# Mutations in an antibody Fv modelled against an NTF2 fold protein

The target was an NTF2 fold domain-containing protein from Enterobacteriaceae, possibly a single domain of a longer chain. The site comprised a helical segment, neighbouring β-strands and adjoining loops.

Target sequence: MDFLVNSREMALELSYVYVKYIYGKEKAEFQKPYSITDDNAYWKIEGKKPETLGGNFTILIAKKDGQVLNVIHTK

Starting Fv, heavy and light variable domains: VH: QVQLVQSGAEVKETGESLNISCKVSGNSFTDYFISWVRQMPGNGLEWMGRIYPENSLTNYRPSFQGHVTISADKSTSTAYLQWRSLKASDTAMYYCARSDKYDKEIGESYGSFAIWGQGTMVTVSS VL: EIVMTQSPLTLPVTPGAPASISCRSSQSLLLDDEDNFLDWYLQKPGQSPQLLIYLASIRASGVPDRFSGSGSGTDFTLKISRVEAEDVGVYYCMQSLVGYDFGQGTRLEIK

The two are predicted to dock like this:
């Protein structure tokens, strides 16, 4: 296998860890369940959009080595 | 007000090691990304990598991975760019730049390079 | 890696005239049909780069309103409504969606 992060489950677990340390545990927990898109060379993971005011995270994780290519929290 | 103050110019030879620094003053160091940007003589800007000092989360442009190391020292509010073995092609101006994590909820956080260091000129001769 | 292509590479402008710089990306910079992750920077002679525009169209603090950004997806434009002497330098677009990639730069010159 040429990719370290080669499963949706692994990508989802890594995203929780990354989001927790960047945006805090409350956001990481509150935005479950996460959605995930296979986007060629990276995984795109999104927190659940809230029904009220607030936003969600988006994180792009490289399949090859698990690097965070971007981490974003929108409205 | 926040300033990024970089270490002084360096003149080195091929194969030598080097560590240049970027000291952040004024604000919390650990809540911001620090990036390193290269500008070769007469050329444009090239992002090399970044670090989030709170947890040392580090990202590299693939072409620089393994050639340079980015690190941070929380106790001195300083980020570093390090080479184990310099090449002549490492001759360039190196900038550090600070960005926030992107977070529109608080209105002023974005991932853009709003604050830059003054640059460190590195000259490598063979 | 996203390839960022600027045009023109050199832009001579008469003082007081408008200027326009194009930037095209090899991939869309629009996330979730909301924001375009495209910045503009100016590097004046002998200086560090400075942020002008972020999210394609939002002026950074302290940037004069003669600077404006527009575009979406893969095609972006920086406009200067009236070029001043202090606007001389190299203008870079940068994508910030997947890593960071700069355009090759546009040198603005007063003729």
């Amino acid at each position: 296998m040429d990719f370290l992060v080669n499963s949706r489950e692994m990508a989802l677990e890594l995203s929780y860890v990354y989001v927790k340390y960047i945006y805090g545990k409350e956001k990481a927990e509150f935005q479950k369940p996460y959605s995930i898109t296979d986007d060629n060379a990276y995984w795109k993971i999104e927190g659940k959009k809230p029904e009220t005011l607030g936003g969600n995270f988006t994180i792009l994780i490289a399949k090859k080595d698990g690097q965070v290519l971007n981490v974003i929290h929108t409205k | 007000q926040v300033q990024l103050v970089q270490s002084g110019a360096e003149v080195k030879e091929t194969g030598e090691s080097l560590n240049i620094s970027c000291k952040v003053s004024g604000n919390s160091f650990t809540d911001y990304f620090i990036s390193w940007v290269r500008q070769m003589p007469g050329n444009g800007l090239e992002w090399m990598g970044r670090i989030y000092p709170e947890n040392s989360l580090t990202n590299y442009r693939p072409s620089f991975q393994g050639h340079v190391t980015i690190s941070a020292d929380k106790s001195t509010s300083t980020a570093y760019l390090q080479w184990r073995s310099l090449k002549a092609s490492d001759t360039a101006m190196y900038y550090c730049a600070r960005s926030d994590k992107y977070d529109k909820e608080i209105g002023e956080s974005y991932g853009s390079f709003a604050i830059w260091g003054q640059g460190t000129m590195v000259t490598v001769s063979s | 890696e996203i390839v960022m292509t600027q045009s023109p590479l050199t832009l001579p402008v008469t003082p007081g005239a408008p200027a326009s710089i194009s930037c095209r990306s090899s991939q869309s910079l629009l996330l979730d049909d909301e924001d375009n992750f495209l910045d503009w920077y100016l590097q004046k002679p002998g200086q560090s780069p400075q942020l002008l525009i972020y999210l394609a169209s939002i002026r950074a603090s302290g940037v004069p309103d003669r600077f404006s950004g527009s575009g979406s997806g893969t095609d972006f434009t920086l406009k200067i409504s009236r070029v001043e002497a202090e606007d001389v330098g190299v203008y870079y677009c940068m994508q910030s969606l997947v890593g960071y990639d700069f355009g090759q730069g546009t040198r603005l010159e007063i003729k």

All structures and binding outcomes were computed, and none was tested by experiment. Each mutant was made from, and compared with, the best design so far, called the incumbent. Numbering is sequential along each chain, and binder residues are marked heavy or light.

## 1. Heavy N59Y and light S96L

Heavy Asn59, in CDR-H2, hydrogen-bonded to the backbone of target Val68, while the backbone of light Ser96, in CDR-L3, bonded to target Asn70. Predicted affinity was essentially unchanged, and the starting design remained the incumbent. Heavy Tyr59 traded the hydrogen bond for packing against target Gln67 and Leu69, perhaps an even exchange. Light Leu96 kept the backbone bond, which needs no particular side chain.

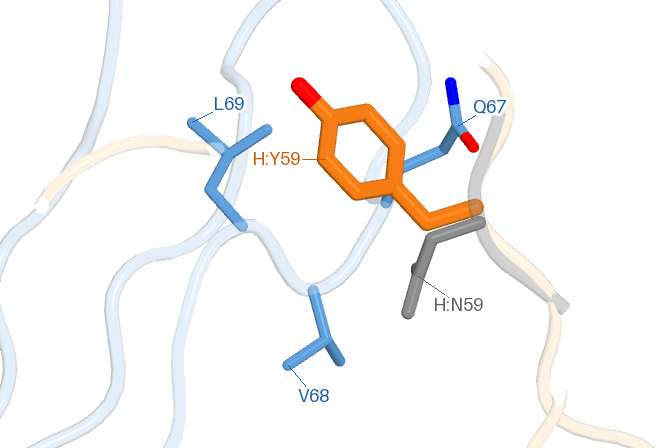
Heavy N59Y near target Gln67, Val68 and Leu69, with the old side chain gray, the new one orange and target residues blue. In every panel, a dashed line is a polar contact in that particular model; a bond that most other predictions lack is treated as absent in the text.

## 2. Heavy N55F and light D32N

Heavy Asn55, in CDR-H2, only grazed target Tyr21. Light Asp32, in CDR-L1, formed a salt bridge with target Lys44 but lay close to the like-charged Glu46. The mutant was a better predicted binder and became the incumbent. Heavy Phe55 lay against Tyr18, Tyr21 and Ile22 of the target helix, and light Asn32 hydrogen-bonded to target Lys44, Glu46 and Thr58. Covering a hydrophobic patch and relieving charge repulsion could both have contributed.

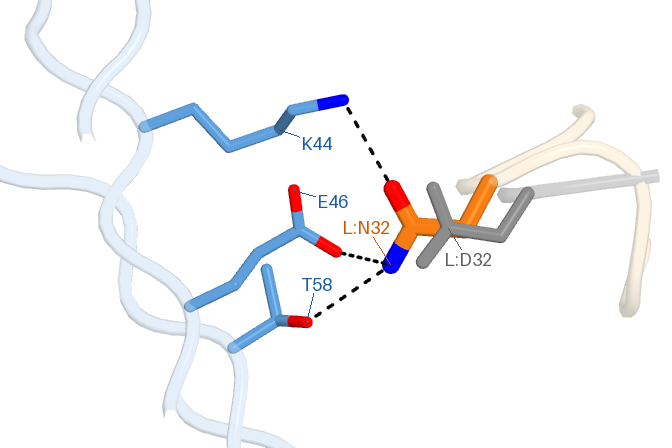
Light D32N with target Lys44, Glu46 and Thr58.

## 3. Light V98I and G99P

In CDR-L3, light Val98 rested against target Tyr42 and Leu69, and light Gly99 made a backbone-to-backbone hydrogen bond with that leucine. Predicted affinity fell sharply, and both mutations were discarded. The model could not place the Fv reliably. Proline lacks an amide hydrogen and restricts the backbone, so it may have broken the pairing, although crowding by the isoleucine could not be excluded.

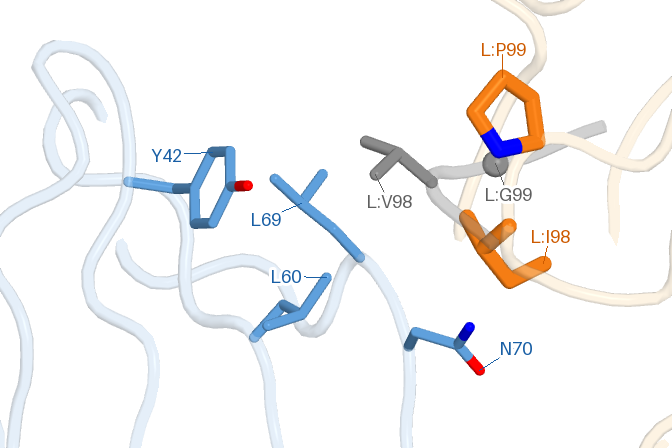
Light V98I and G99P with target Tyr42, Leu60, Leu69 and Asn70.

## 4. Heavy F55D

Heavy Phe55 covered target Tyr18, Tyr21 and Ile22. With aspartate there, the Fv was less likely to bind, by the model, and phenylalanine was retained. No dependable binding geometry emerged. This lone mutation suggested that the helical patch favored a large nonpolar group over a small charged one, which is costly to strip of water.

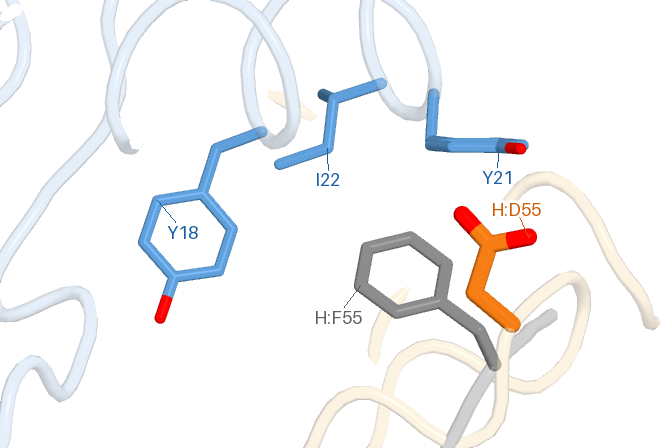
Heavy F55D with target Tyr18, Tyr21 and Ile22.

## 5. Heavy Y102T and light L31T

Heavy Tyr102, in CDR-H3, contacted target Ile72 and Thr74, and its backbone bonded to target Tyr23 and His73. Light Leu31, in CDR-L1, leaned on target Thr58. The mutant was a far poorer predicted binder and was dropped. Its position on the target was uncertain. Both threonines removed nonpolar surface, a plausible cause, but their effects were not separated.

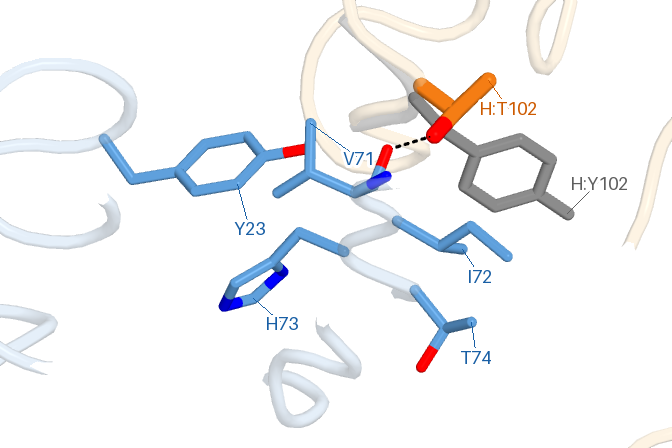
Heavy Y102T with target Tyr23, Val71, Ile72, His73 and Thr74.

## 6. Heavy L57M and light G99L

Heavy Leu57, in CDR-H2, sat against target Tyr18 and Val68, while light Gly99 offered only its backbone bond to target Leu69. Predicted affinity rose markedly, making this mutant the incumbent. Heavy Met57 kept the same partners, and light Leu99 added side-chain packing against target Leu69 while preserving the bond. Elsewhere, light Leu31 gained contact with target Ile72, and heavy Tyr60 lost its backbone bond to target Gln67. The added packing offered the most visible explanation, though the flexible methionine may also have fitted better.

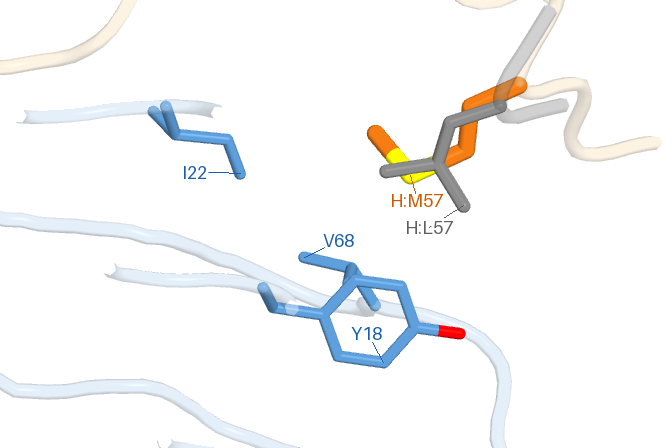
Heavy L57M with target Tyr18, Ile22 and Val68.

## 7. Heavy G111D and light L31F

Heavy Gly111, in CDR-H3, had no consistent target contact, and light Leu31 touched target Thr58 and Ile72. The pair was expected to hurt binding severely and was not kept. Heavy Asp111 merely brushed target Asn70, while light Phe31 extended its contacts to target Thr74. Gains elsewhere included a salt bridge from heavy Glu108 to target Lys75. However, light Asn32 lost its bonds to target Lys44 and Thr58, and heavy Lys101 its bond to the backbone of target Ile22. The ring may have displaced its neighbour, or the aspartate may have been poorly solvated.

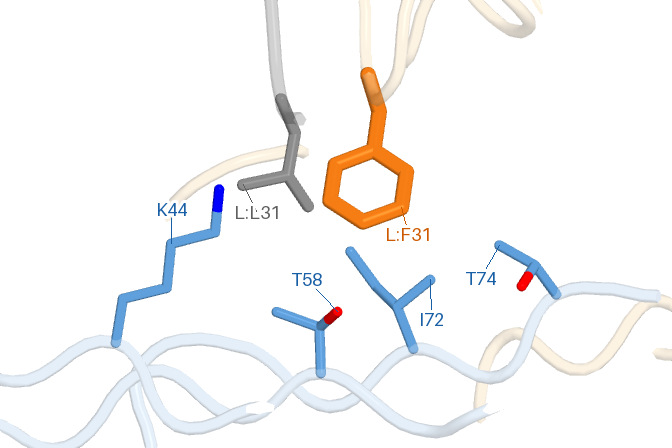
Light L31F with target Lys44, Thr58, Ile72 and Thr74.

## 8. Heavy G111I and light F37L

Heavy Gly111 still lacked a steady partner, whereas light Phe37, in CDR-L1, lay against target Ile72. By the model, this mutant was more likely to bind, and it replaced the incumbent. Heavy Ile111 now covered target Ile72, heavy Tyr102 lost contact with that residue, and light Leu37 only skimmed target Asn70. The smaller leucine may have made room for a better-fitting hydrophobic partner from the heavy chain.

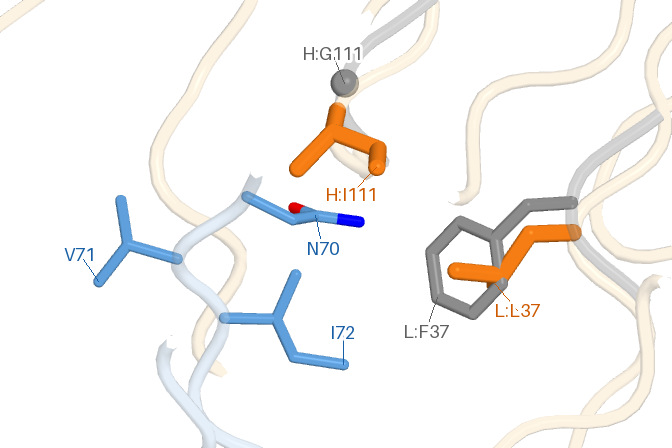
Light F37L and heavy G111I with target Asn70, Val71 and Ile72.

## 9. Light S96H

Light Ser96 bonded to target Asn70 through its backbone. Histidine raised the predicted affinity and was carried forward. The backbone bond persisted, and light Asn32 gained packing against target Glu46. The new side chain made no evident target contact, so the contacts did not readily explain the gain. An indirect effect on loop shape was possible.

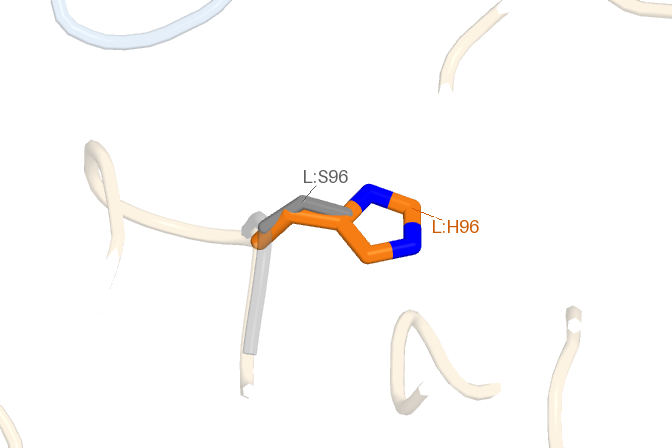
Light S96H, with no target residue near enough to be drawn.

## 10. Heavy N59S and Y102F

Heavy Asn59 hydrogen-bonded to target Gln67 and the Val68 backbone, and heavy Tyr102 rested on target Tyr23. The mutant was a poorer predicted binder, so the incumbent stood. Heavy Ser59 and Phe102 reproduced those interactions, leaving the decline unexplained by the contacts.

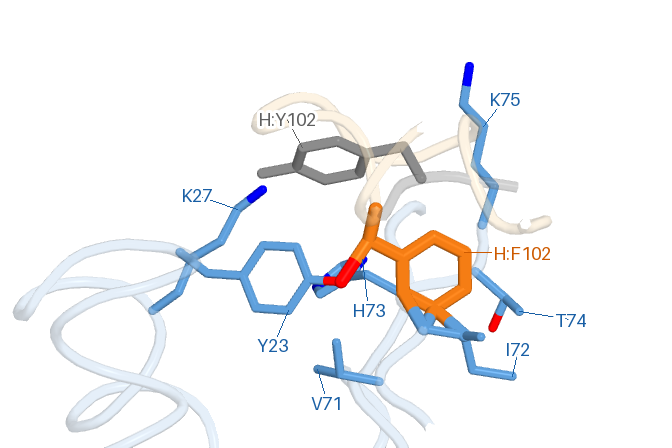
Heavy Y102F with target Tyr23, Lys27 and Val71 through Lys75.

## 11. Light N32G

Light Asn32 hydrogen-bonded to target Lys44, Glu46 and Thr58 and also pressed against the glutamate. Predicted affinity dropped steeply with glycine, and asparagine was retained. Light Gly32 kept only a marginal contact with target Lys44. Because this mutation was made alone, it pointed to the value of the amide, which can both donate and accept hydrogen bonds, although added loop flexibility may also have mattered.

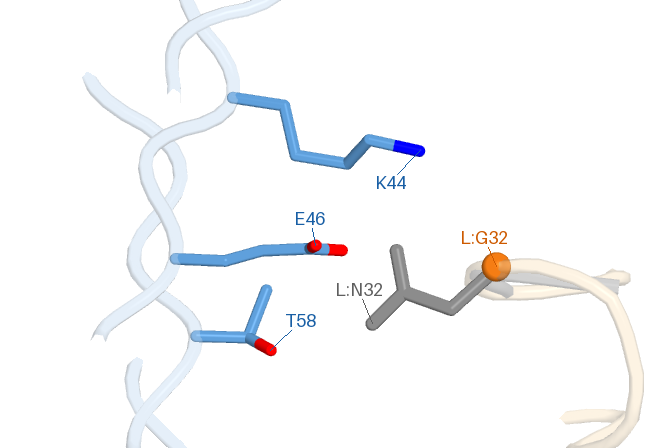
Light N32G with target Lys44, Glu46 and Thr58.

## 12. Light L31N and L97I

Light Leu31 contacted target Thr58. Light Leu97, in CDR-L3, lay against target Leu60 and bonded through its backbone to target Asn70. The model rated this mutant much less likely to bind, and it was set aside. It yielded no reliable arrangement of the complex. Asparagine may have been too polar for its position, or β-branched isoleucine may have distorted CDR-L3.

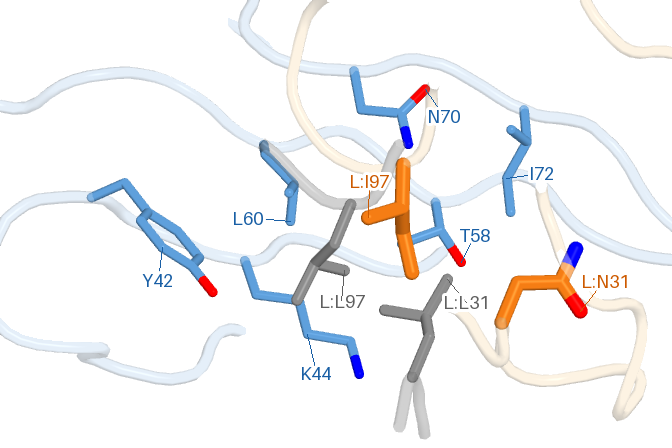
Light L97I and L31N with target Tyr42, Lys44, Thr58, Leu60, Asn70 and Ile72.

## 13. Heavy D103N

Heavy Asp103, in CDR-H3, made only glancing contact with target His73, Thr74 and Lys75. The mutation was expected to make little difference and was not adopted. Heavy Asn103 formed backbone-to-backbone bonds with target His73 and Lys75, but neither these bonds nor the charge appeared decisive at this edge of the site.

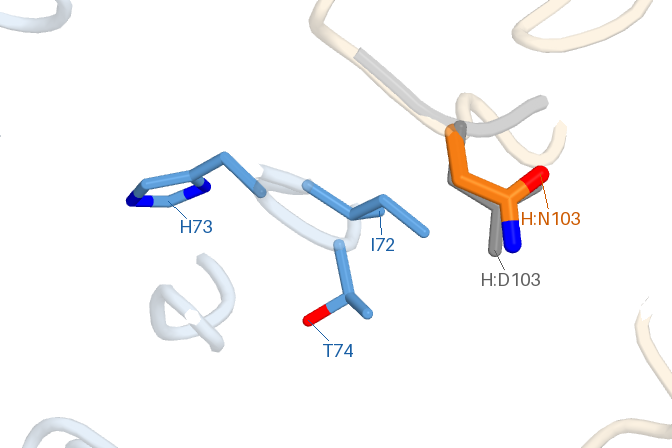
Heavy D103N with target Ile72, His73 and Thr74.

## 14. Heavy N59M and light L99I

Heavy Asn59 bonded to target Gln67 and Val68, while light Leu99 met target Leu69 with both backbone and side chain. Predicted affinity fell, and neither mutation was kept. Heavy Met59 replaced its hydrogen bonds with packing against target Gln67 and Leu69, heavy Met57 gained contact with target Ile22, and light Ile99 preserved the leucine's interactions. The lost bonds may have mattered, but the earlier mutant carrying heavy Tyr59 had tolerated a similar trade, so isoleucine's shape was also a candidate.

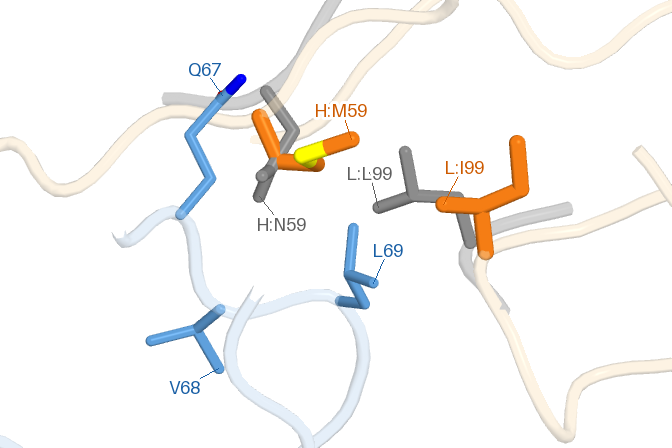
Heavy N59M and light L99I with target Gln67, Val68 and Leu69.

## 15. Heavy N59D and light N32K

Heavy Asn59 bonded to target Gln67 and Val68, and light Asn32 to target Lys44, Glu46 and Thr58. The mutant proved a much poorer predicted binder, leaving the incumbent in place. Heavy Asp59 kept the bond to the target Val68 backbone but only touched Gln67. Light Lys32 bonded to target Asn56, Thr58 and Thr74, abandoning Lys44 and Glu46, and light Glu34 lost its salt bridge with target Lys49. Lysine was probably too long, and perhaps repelled by target Lys44, though the aspartate may have shared responsibility.

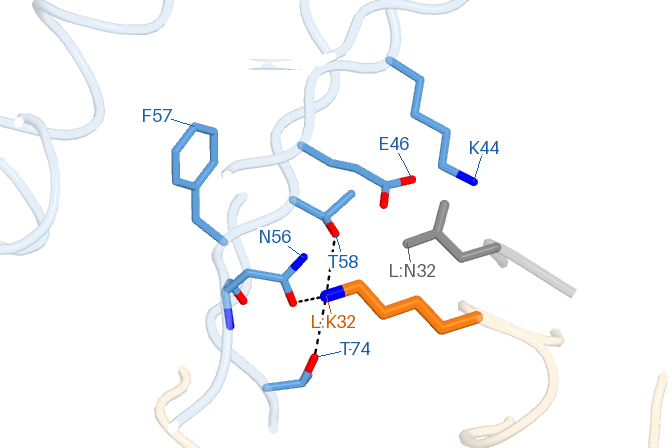
Light N32K with target Lys44, Glu46, Asn56, Phe57, Thr58 and Thr74.

## The best design and what the predictions favored

Mutant 9 was the best overall. It carried heavy N55F, L57M and G111I with light D32N, F37L, S96H and G99L. It was a far better predicted binder than the start, and its interface was modelled with confidence.

Final Fv: VH: QVQLVQSGAEVKETGESLNISCKVSGNSFTDYFISWVRQMPGNGLEWMGRIYPEFSMTNYRPSFQGHVTISADKSTSTAYLQWRSLKASDTAMYYCARSDKYDKEIGESYISFAIWGQGTMVTVSS VL: EIVMTQSPLTLPVTPGAPASISCRSSQSLLLNDEDNLLDWYLQKPGQSPQLLIYLASIRASGVPDRFSGSGSGTDFTLKISRVEAEDVGVYYCMQHLVLYDFGQGTRLEIK

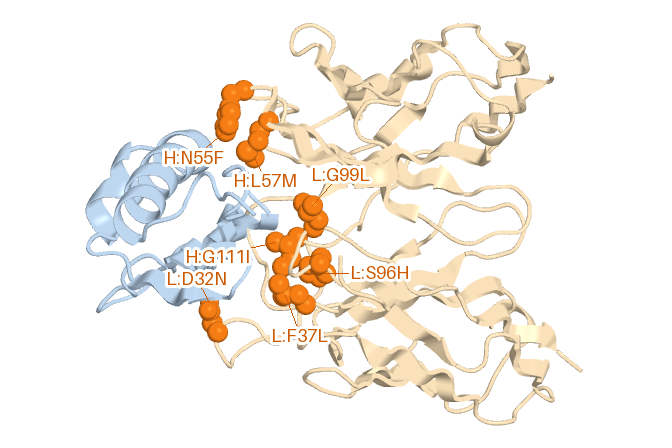
The final complex, with the target pale blue, the binder pale orange and side chains that differ from the start as orange spheres.

The predictions favored nonpolar cover for the target helix and strands. Heavy Phe55 lay over target Tyr21 and Ile22, heavy Met57 over Tyr18 and Val68, heavy Tyr102 against Tyr23, and heavy Ile111 over Ile72. Light Leu97, Val98 and Leu99 covered target Leu60, Tyr42 and Leu69, while CDR-L3 backbone bonds held Leu69 and Asn70.

At the polar patch of target Lys44, Glu46 and Thr58, they favored a compact neutral amide, light Asn32. No mutant improved on heavy Asn59 beside target Gln67 and Val68, and light His96 was preferred to serine for unclear reasons.

The clearest changes to avoid were aspartate at heavy 55 and glycine at light 32, each tested alone. Paired mutations also argued, less directly, against proline at light 99, lysine at light 32, aspartate at heavy 111, threonine at heavy 102, and polar or bulkier replacements for light Leu31.